Client: My target is a FimD/PapC C-terminal domain-containing protein from Aeromonas, possibly just one domain of it, and my binder is a nanobody.

Target sequence: MVAPRRGAIVKLAYETHVGQPLLLKALRQDGSAPPFGAEVVDGRGDAVAVVGQGGLIFVRGEQGTLHVQWGNEGDERCRLDYRVPRSDPAMPYQQVAARCLTPGASS

Starting nanobody: QVQLQESGGGLVQAGGSLRLSCAASGSISSDAVIGWYRQAPGKQRELVAVIYVGLTSYADSVKGRFTISRDNAKNTVYLQMDSLRPEDTAVYYCNAIDQDGNIHTYWGQGTQVTVSS

A model of the two together, with the target as the first chain:
């Protein structure tokens, strides 16, 4: 019933919504990774990360939708939805696998 | 507002080495995504190396020859380039994506690396 009134609640909510450093392993429909250097943008269109080797995306967050793109064609982009299950304070980052889907590619 | 300044470029013989530096004029989070890109004449800018919380990743064309590192105390990121080849000739840019509640993207102005045969 009693909640902390000072900035502790705001700080915890802020850190929870900002999330922990993540290492997202992006997997396309065929099991391959998006290309190294592909741009990663959020729902606002802001560049938030880049794809590293093996499809690894270095980003901070807790859940959301990312758009991975490496060209202007529809098959040169994919949508990645992710959710961080639970932060582990003993780990410097969370590693999460996530599907990166191109609409119409396998439907 | 943070500014990134590259230095350390120049002319070097094939097989030689250079160390590029990217100094930030302000605070960048220790978990910012920092990378080196390069652009050769007539080509698209390409990612060369990226560092994030001590984890590194490299383009296949430079793997084993280039090393990215970060010194948080000096607010500086480095690209050690060994066994340089003429194909490495490009303008090298550093980039930082810093998420401090909002997303801040910074680019340096670039430093020329020229590798002669």
């Amino acid at each position: 019933m009693v909640a902390p009134r000072r900035g502790a609640i705001v700080k915890l909510a802020y850190e929870t919504h900002v999330g922990q450093p993540l290492l997202l392993k992006a997997l396309r429909q065929d099991g391959s990774a998006p290309p190294f250097g592909a741009e990663v943008v959020d729902g606002r269109g802001d560049a938030v990360a880049v794809v590293g080797q093996g499809g690894l995306i270095f980003v901070r967050g807790e859940q959301g939708t990312l758009h991975v793109q490496w060209g202007n064609e529809g098959d040169e982009r994919c949508r990645l939805d992710y959710r961080v299950p639970r932060s582990d304070p003993a780990m410097p980052y969370q590693q999460v696998a996530a599907r990166c889907l191109t609409p119409g590619a396998s439907s | 507002q943070v500014q990134l300044q590259e230095s350390g470029g120049g002319l070097v013989q094939a097989g030689g080495s250079l160390r590029l530096s990217c100094a930030a004029s302000g605070s960048i989070s220790s978990d910012a995504v920092i990378g080196w890109y390069r652009q050769a004449p007539g080509k698209q800018r390409e990612l060369v190396a990226v560092i994030y919380v001590g984890l590194t990743s490299y383009a296949d064309s430079v793997k084993g020859r280039f090393t990215i590192s970060r010194d948080n105390a000096k607010n500086t990121v480095y690209l050690q380039m060994d066994s340089l080849r003429p194909e490495d000739t490009a303008v090298y840019y550093c980039n930082a994506i810093d998420q401090d509640g909002n997303i801040h993207t910074y680019w340096g102005q670039g430093t020329q690396v020229t590798v002669s045969s």

How does it sit?

Consultant: All structures and outcomes here come from computation, with nothing measured. Numbering runs sequentially along each chain, without an antibody scheme.

The nanobody covers a patch of strands and neighbouring loops. In CDR1, D31 forms a salt bridge with target R60. Binder V33, V50 and Y52 gather around target F58, while L55 rests on target L23 and Y93. Binder S57, Y58 and D60 hydrogen-bond to target Q53, and L47 and A59 lie against target F36. From CDR3, I97 and I103 meet target V48.

Client: What does S57→F do, in CDR2?

Consultant: It is a predicted loss. Serine sits against target G52 and hydrogen-bonds to the backbone of Q53. With phenylalanine, the model cannot place the nanobody reliably. A large ring may not fit so near the target's main chain.

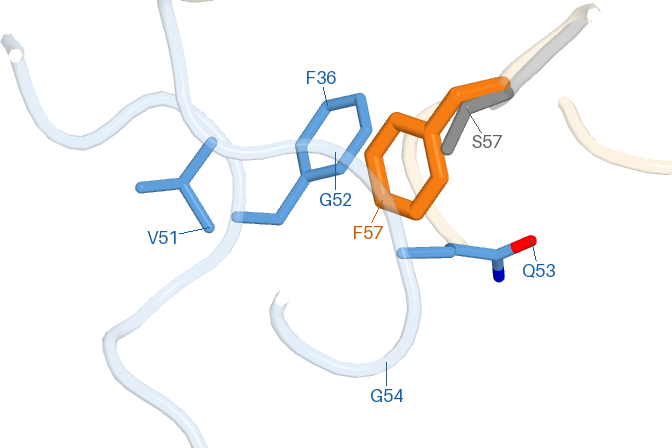
S57→F is overlaid on the earlier pose near target F36, G52 and Q53, with the old side chain gray, the new one orange and target residues blue. Here and below, any dashes link polar atoms that lie close in one sampled model; the text goes by what most predictions agree on, which may be fewer bonds.

Client: And S57→D?

Consultant: That mutant is a better predicted binder and becomes the best design so far. Aspartate keeps the bond to the target's Q53 backbone and now lies against F36 and Q53 in place of G52. It seems to fill the space better while staying short and polar.

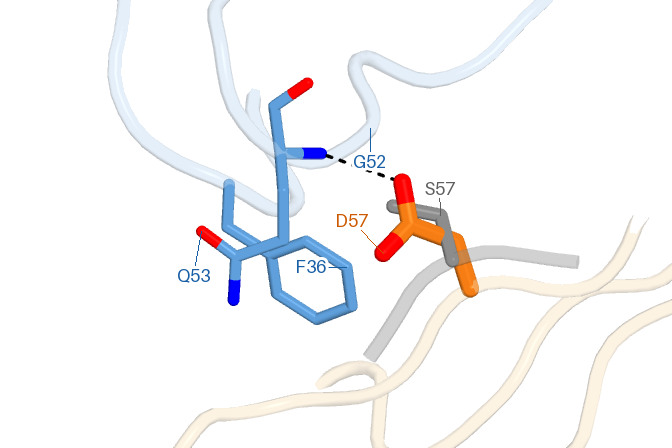
S57→D is shown with target F36, G52 and Q53.

Client: With D57 in place, what about Q99→W in CDR3?

Consultant: It is expected to hurt badly. Glutamine hydrogen-bonds to the backbone of target R60, and the tryptophan mutant has no dependable pose. Losing that bond, adding bulk, or both could be responsible.

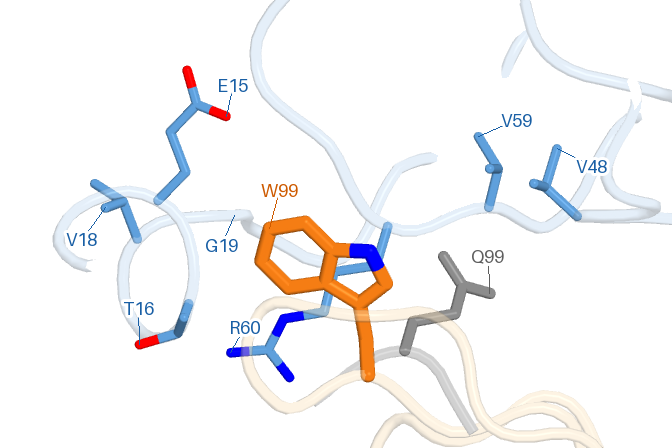
Q99→W is shown near target V59 and R60.

Client: How does V33→F fare in CDR1?

Consultant: It is predicted to bind far more weakly. Valine touches target F58, whereas phenylalanine leaves the binding mode uncertain. Both are hydrophobic, so the ring's size or shape is the likely trouble.

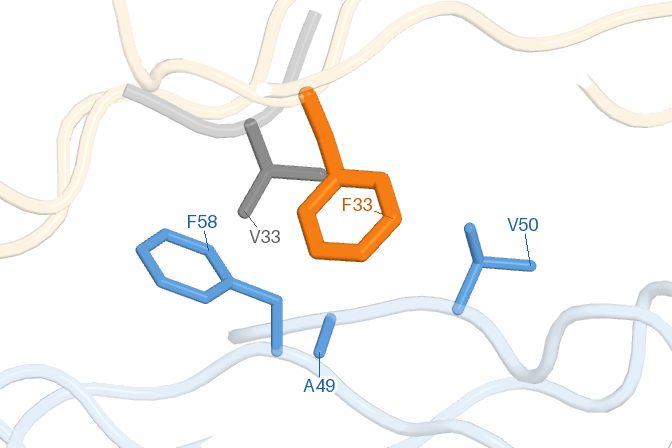
V33→F appears beside target A49, V50 and F58.

Client: What happens with D57→H?

Consultant: The model makes it much less likely to bind. Aspartate's contacts with target F36 and Q53 give way to an unsettled pose. Histidine can hydrogen-bond too, but its ring may be too bulky here.

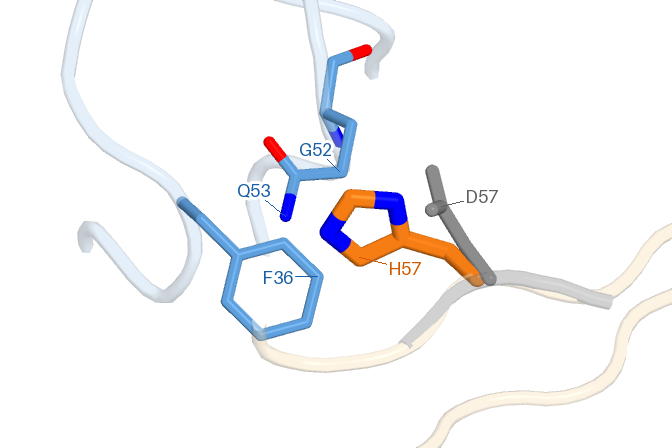
D57→H is overlaid on the earlier pose by target F36, G52 and Q53.

Client: Elsewhere in CDR2, what about Y52→L?

Consultant: That is a large predicted loss. Tyrosine lies against target P21 and F58 and hydrogen-bonds to the backbone of L22 and V59. Leucine yields no trustworthy placement, perhaps because it supplies neither the flat ring nor the hydroxyl.

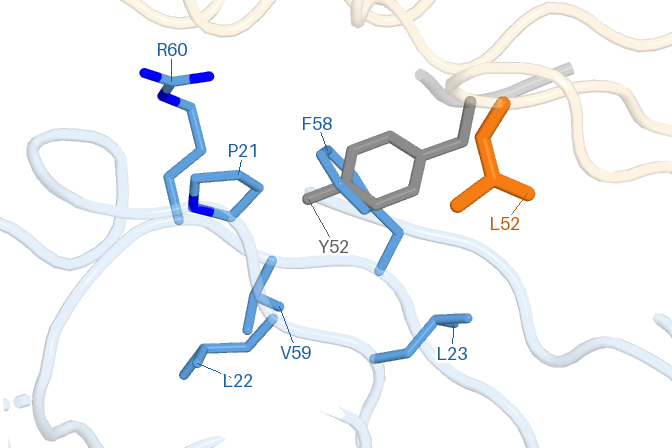
Y52→L is shown with target P21, L22, F58 and V59.

Client: And Y52→D?

Consultant: This is a far poorer predicted binder, also without a clear pose. Aspartate probably cannot reach tyrosine's backbone partners, and it would put a charge beside the nonpolar target residues P21 and F58.

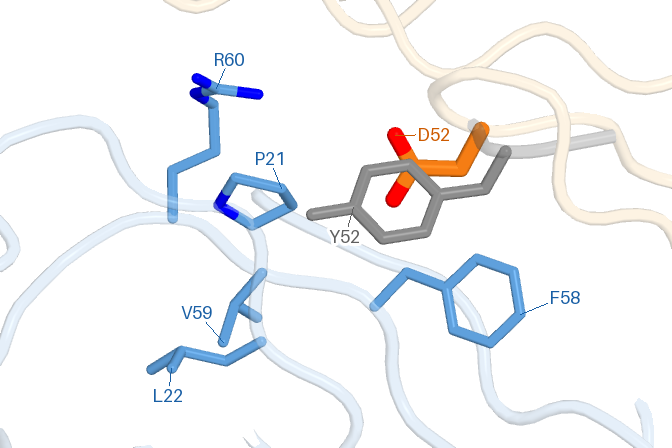
Y52→D is shown among target P21, L22, F58 and V59.

Client: What does D57→A give?

Consultant: It brings a steep predicted loss, and the model no longer settles on a complex. Alanine offers little surface to target F36 and no polar side chain near Q53, so being small is apparently not enough.

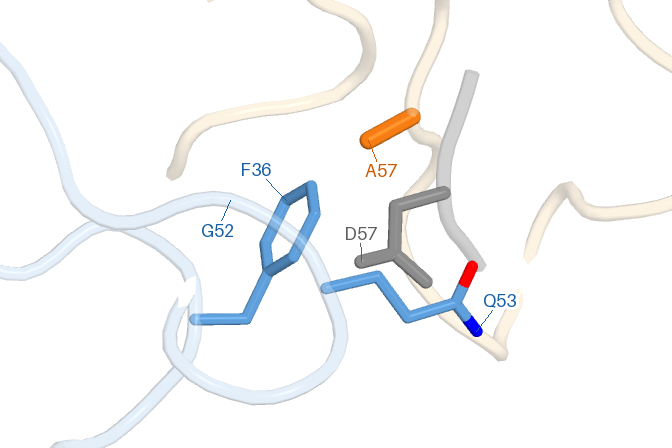
D57→A appears next to target F36, G52 and Q53.

Client: How about Y52→F?

Consultant: It is predicted to bind much more tightly, and is now the best design so far. Removing the hydroxyl gives up the bonds to the target backbone, but the ring keeps P21 and F58 and also packs against L23 and V59. Binder L55 picks up target L23 and binder I97 picks up target A47, while binder Q99 loses its bond to target R60.

I infer that the ring is what matters. A buried hydroxyl must shed its water, and its hydrogen bonds may not repay that cost in such nonpolar surroundings.

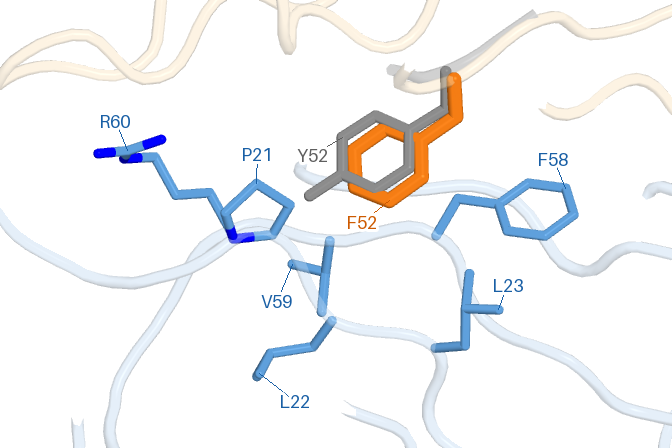
Y52→F is shown with target P21, L22, L23, F58 and V59.

Client: Starting from D57 and F52, what does F52→V do?

Consultant: It is expected to hurt severely. Phenylalanine spans target P21, L23, F58 and V59, and with valine the pose becomes unreliable. Valine is presumably too short to bridge them.

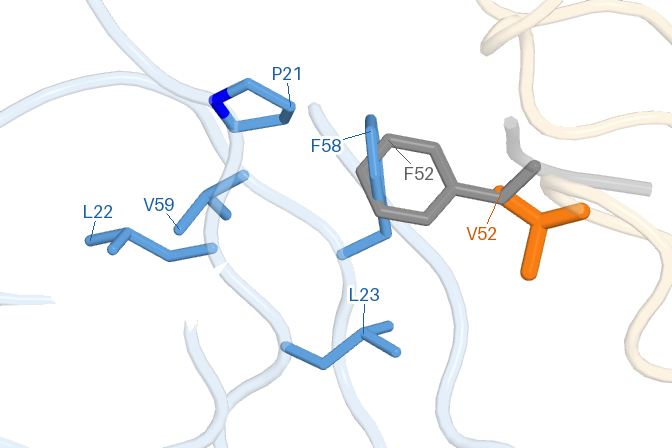
F52→V is seen against target P21, L23, F58 and V59.

Client: And F52→K?

Consultant: That mutant is far less likely to bind, by the model, which finds no firm placement. Lysine has length, but it brings a flexible chain and a charge to the greasy patch that the ring covers.

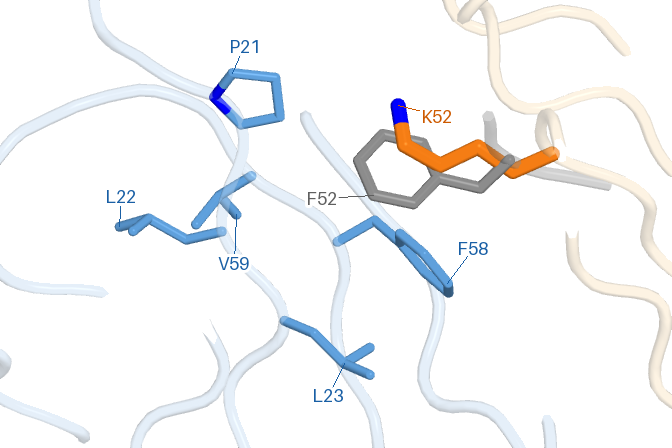
F52→K is shown near target P21, L23, F58 and V59.

Client: In CDR3, what about I103→L?

Consultant: The prediction is a large loss. Isoleucine rests on target V48, and the leucine mutant has no convincing pose. That contact hardly explains so strong a response, though moving the side chain's branch point might alter the loop's shape.

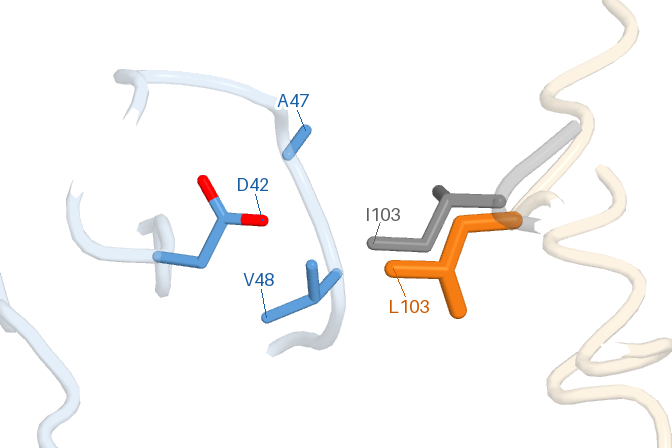
I103→L appears with target D42, A47 and V48.

Client: What is the outlook for D57→W?

Consultant: It is a much poorer predicted binder. Aspartate now nestles among target F36, G52, Q53 and F58, still bonded to the Q53 backbone. Tryptophan leaves the docking unresolved, as the other rings do here, which suggests a cramped site.

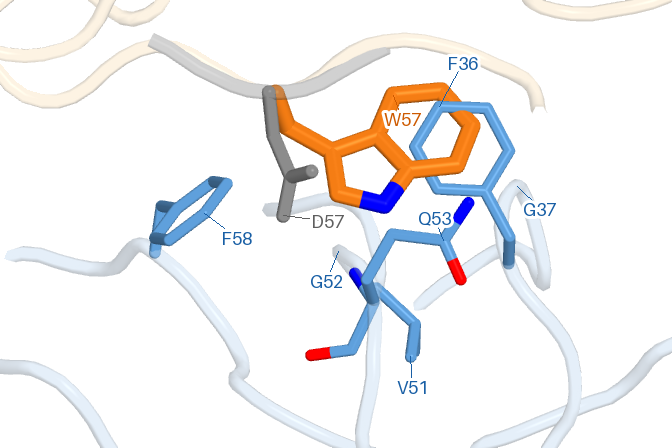
D57→W is overlaid on the earlier pose among target F36, G52, Q53 and F58.

Client: How does G101→V in CDR3 compare?

Consultant: Predicted binding is about unchanged, so glycine stays. Glycine only grazes target K11, and valine only brushes target V18, while binder I97 loses target A47. This position seems too peripheral for a small hydrophobic group to add much.

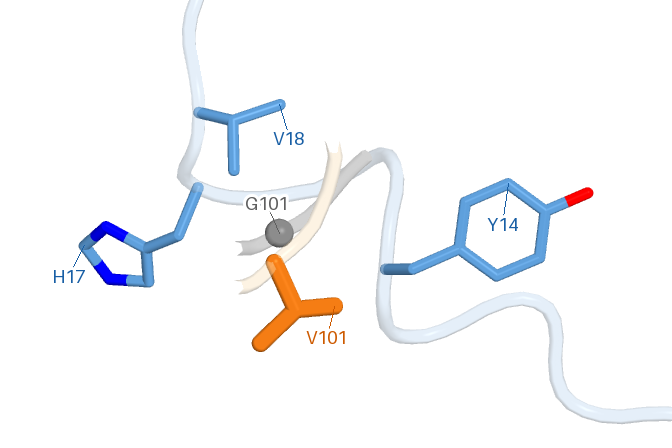
G101→V is shown near target Y14, H17 and V18.

Client: What about D31→N in CDR1?

Consultant: It is predicted to bind much more weakly. Aspartate touches target P21 and R60 and forms the salt bridge with R60, whereas asparagine merely rests against R60. Binder Q99 gains target V59 and the R60 backbone bond, and binder I97 loses target A47. Since asparagine is nearly the same size, the missing charge is the likeliest cause.

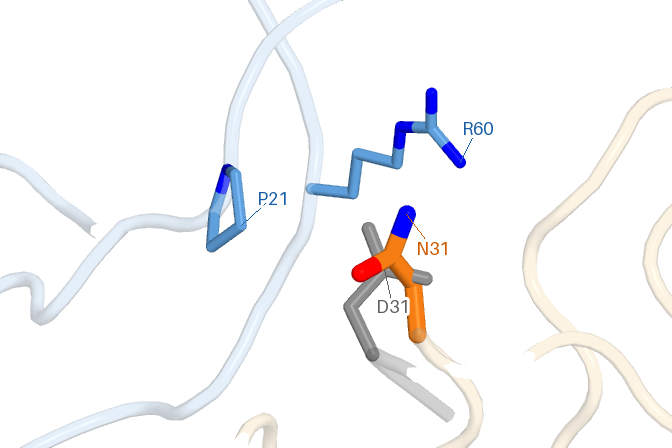
D31→N is shown beside target P21 and R60.

Client: And V33→I?

Consultant: That is a predicted gain, giving a new best design so far. Isoleucine keeps valine's contact with target F58 and also reaches target V50. Binder L47 lets go of target V50, and binder F52 of target V59. An extra carbon plausibly fills a gap that cannot take phenylalanine's ring.

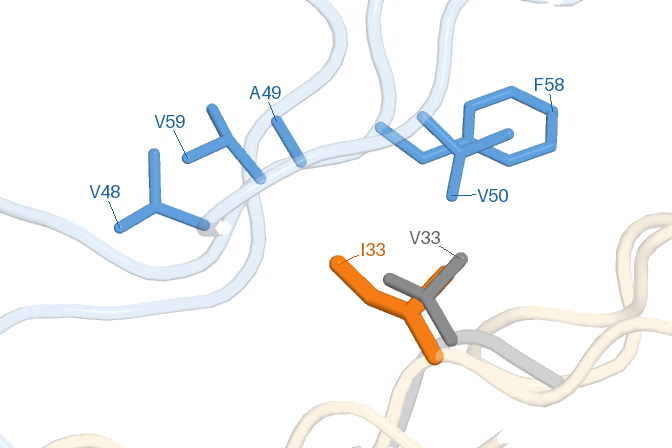
V33→I appears with target A49, V50 and F58.

Client: With I33 added, what does G101→R do?

Consultant: It is expected to hurt. Glycine has no consistent partner here, and arginine only skims target T16 and V18. Binder D31 loses its packing against target P21 and R60, and binder I33 shifts from target V50 to A49. Binder L47 gains target V50, and binder Q99 gains target V59. The long, charged side chain may disturb the fit while adding little itself.

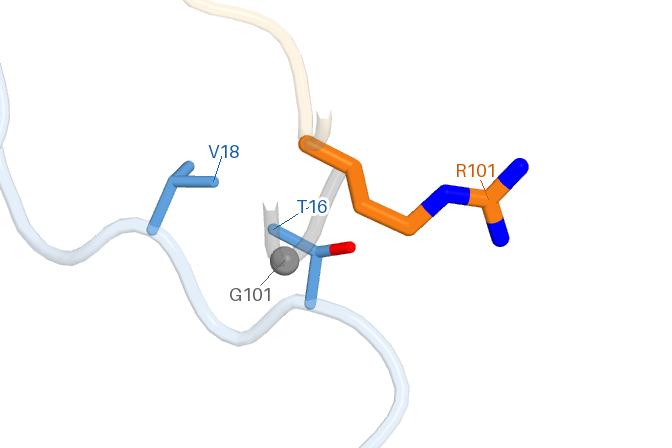
G101→R is shown near target T16 and V18.

Client: What if position 57 reverts, D57→S?

Consultant: The result is a large predicted loss. Serine keeps the bond to the target's Q53 backbone but loses aspartate's packing against F36, G52, Q53 and F58. Binder F52 loses target L23 and binder I97 loses target A47. Binder I33 moves from target V50 to A49, and binder L47 gains target V50. The hydrogen bond alone apparently cannot account for aspartate's advantage.

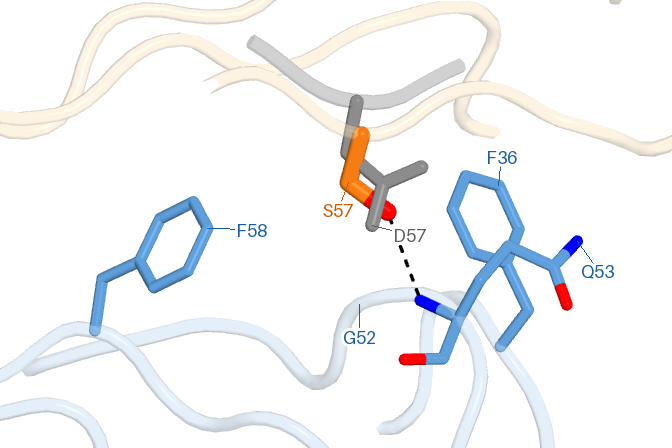
D57→S is shown with target F36, G52, Q53 and F58.

Client: Which design comes out best overall?

Consultant: The one carrying V33→I, Y52→F and S57→D. It is predicted to bind far more tightly than the start, and its modelled interface is confident.

Final nanobody: QVQLQESGGGLVQAGGSLRLSCAASGSISSDAIIGWYRQAPGKQRELVAVIFVGLTDYADSVKGRFTISRDNAKNTVYLQMDSLRPEDTAVYYCNAIDQDGNIHTYWGQGTQVTVSS

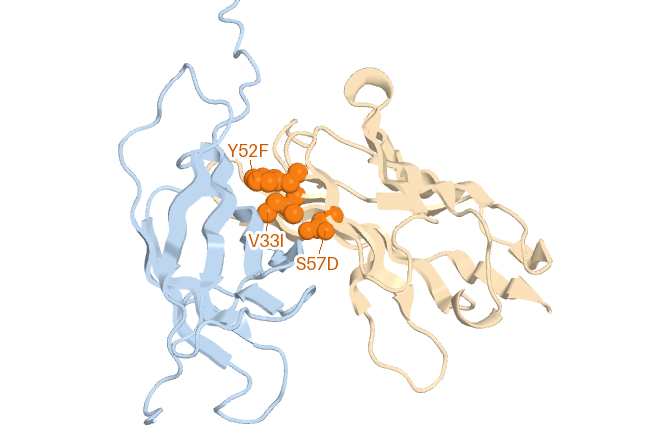
The final complex shows the target in pale blue and the binder in pale orange, with side chains that differ from the start as orange spheres.

Client: So what does this target want from a binder?

Consultant: The predictions favor close hydrophobic packing around target F58, flanked by polar anchors. At binder position 52, they prefer a ring without a hydroxyl, lying against target P21, L23 and F58. At 33, they prefer isoleucine, which reaches target V50 and F58. Aspartate is favored at 31, for the salt bridge with target R60, and at 57, where it fits beside target F36 and bonds to the Q53 backbone. They also support keeping binder Q99 near target R60 and binder I103 on target V48.

They argue against rings at binder 33 and 57, tryptophan at 99, and alanine or serine at 57. Aliphatic or charged replacements at 52, asparagine at 31 and even leucine at 103 are also disfavored. Position 101 offers little, tolerating valine but faring worse with arginine.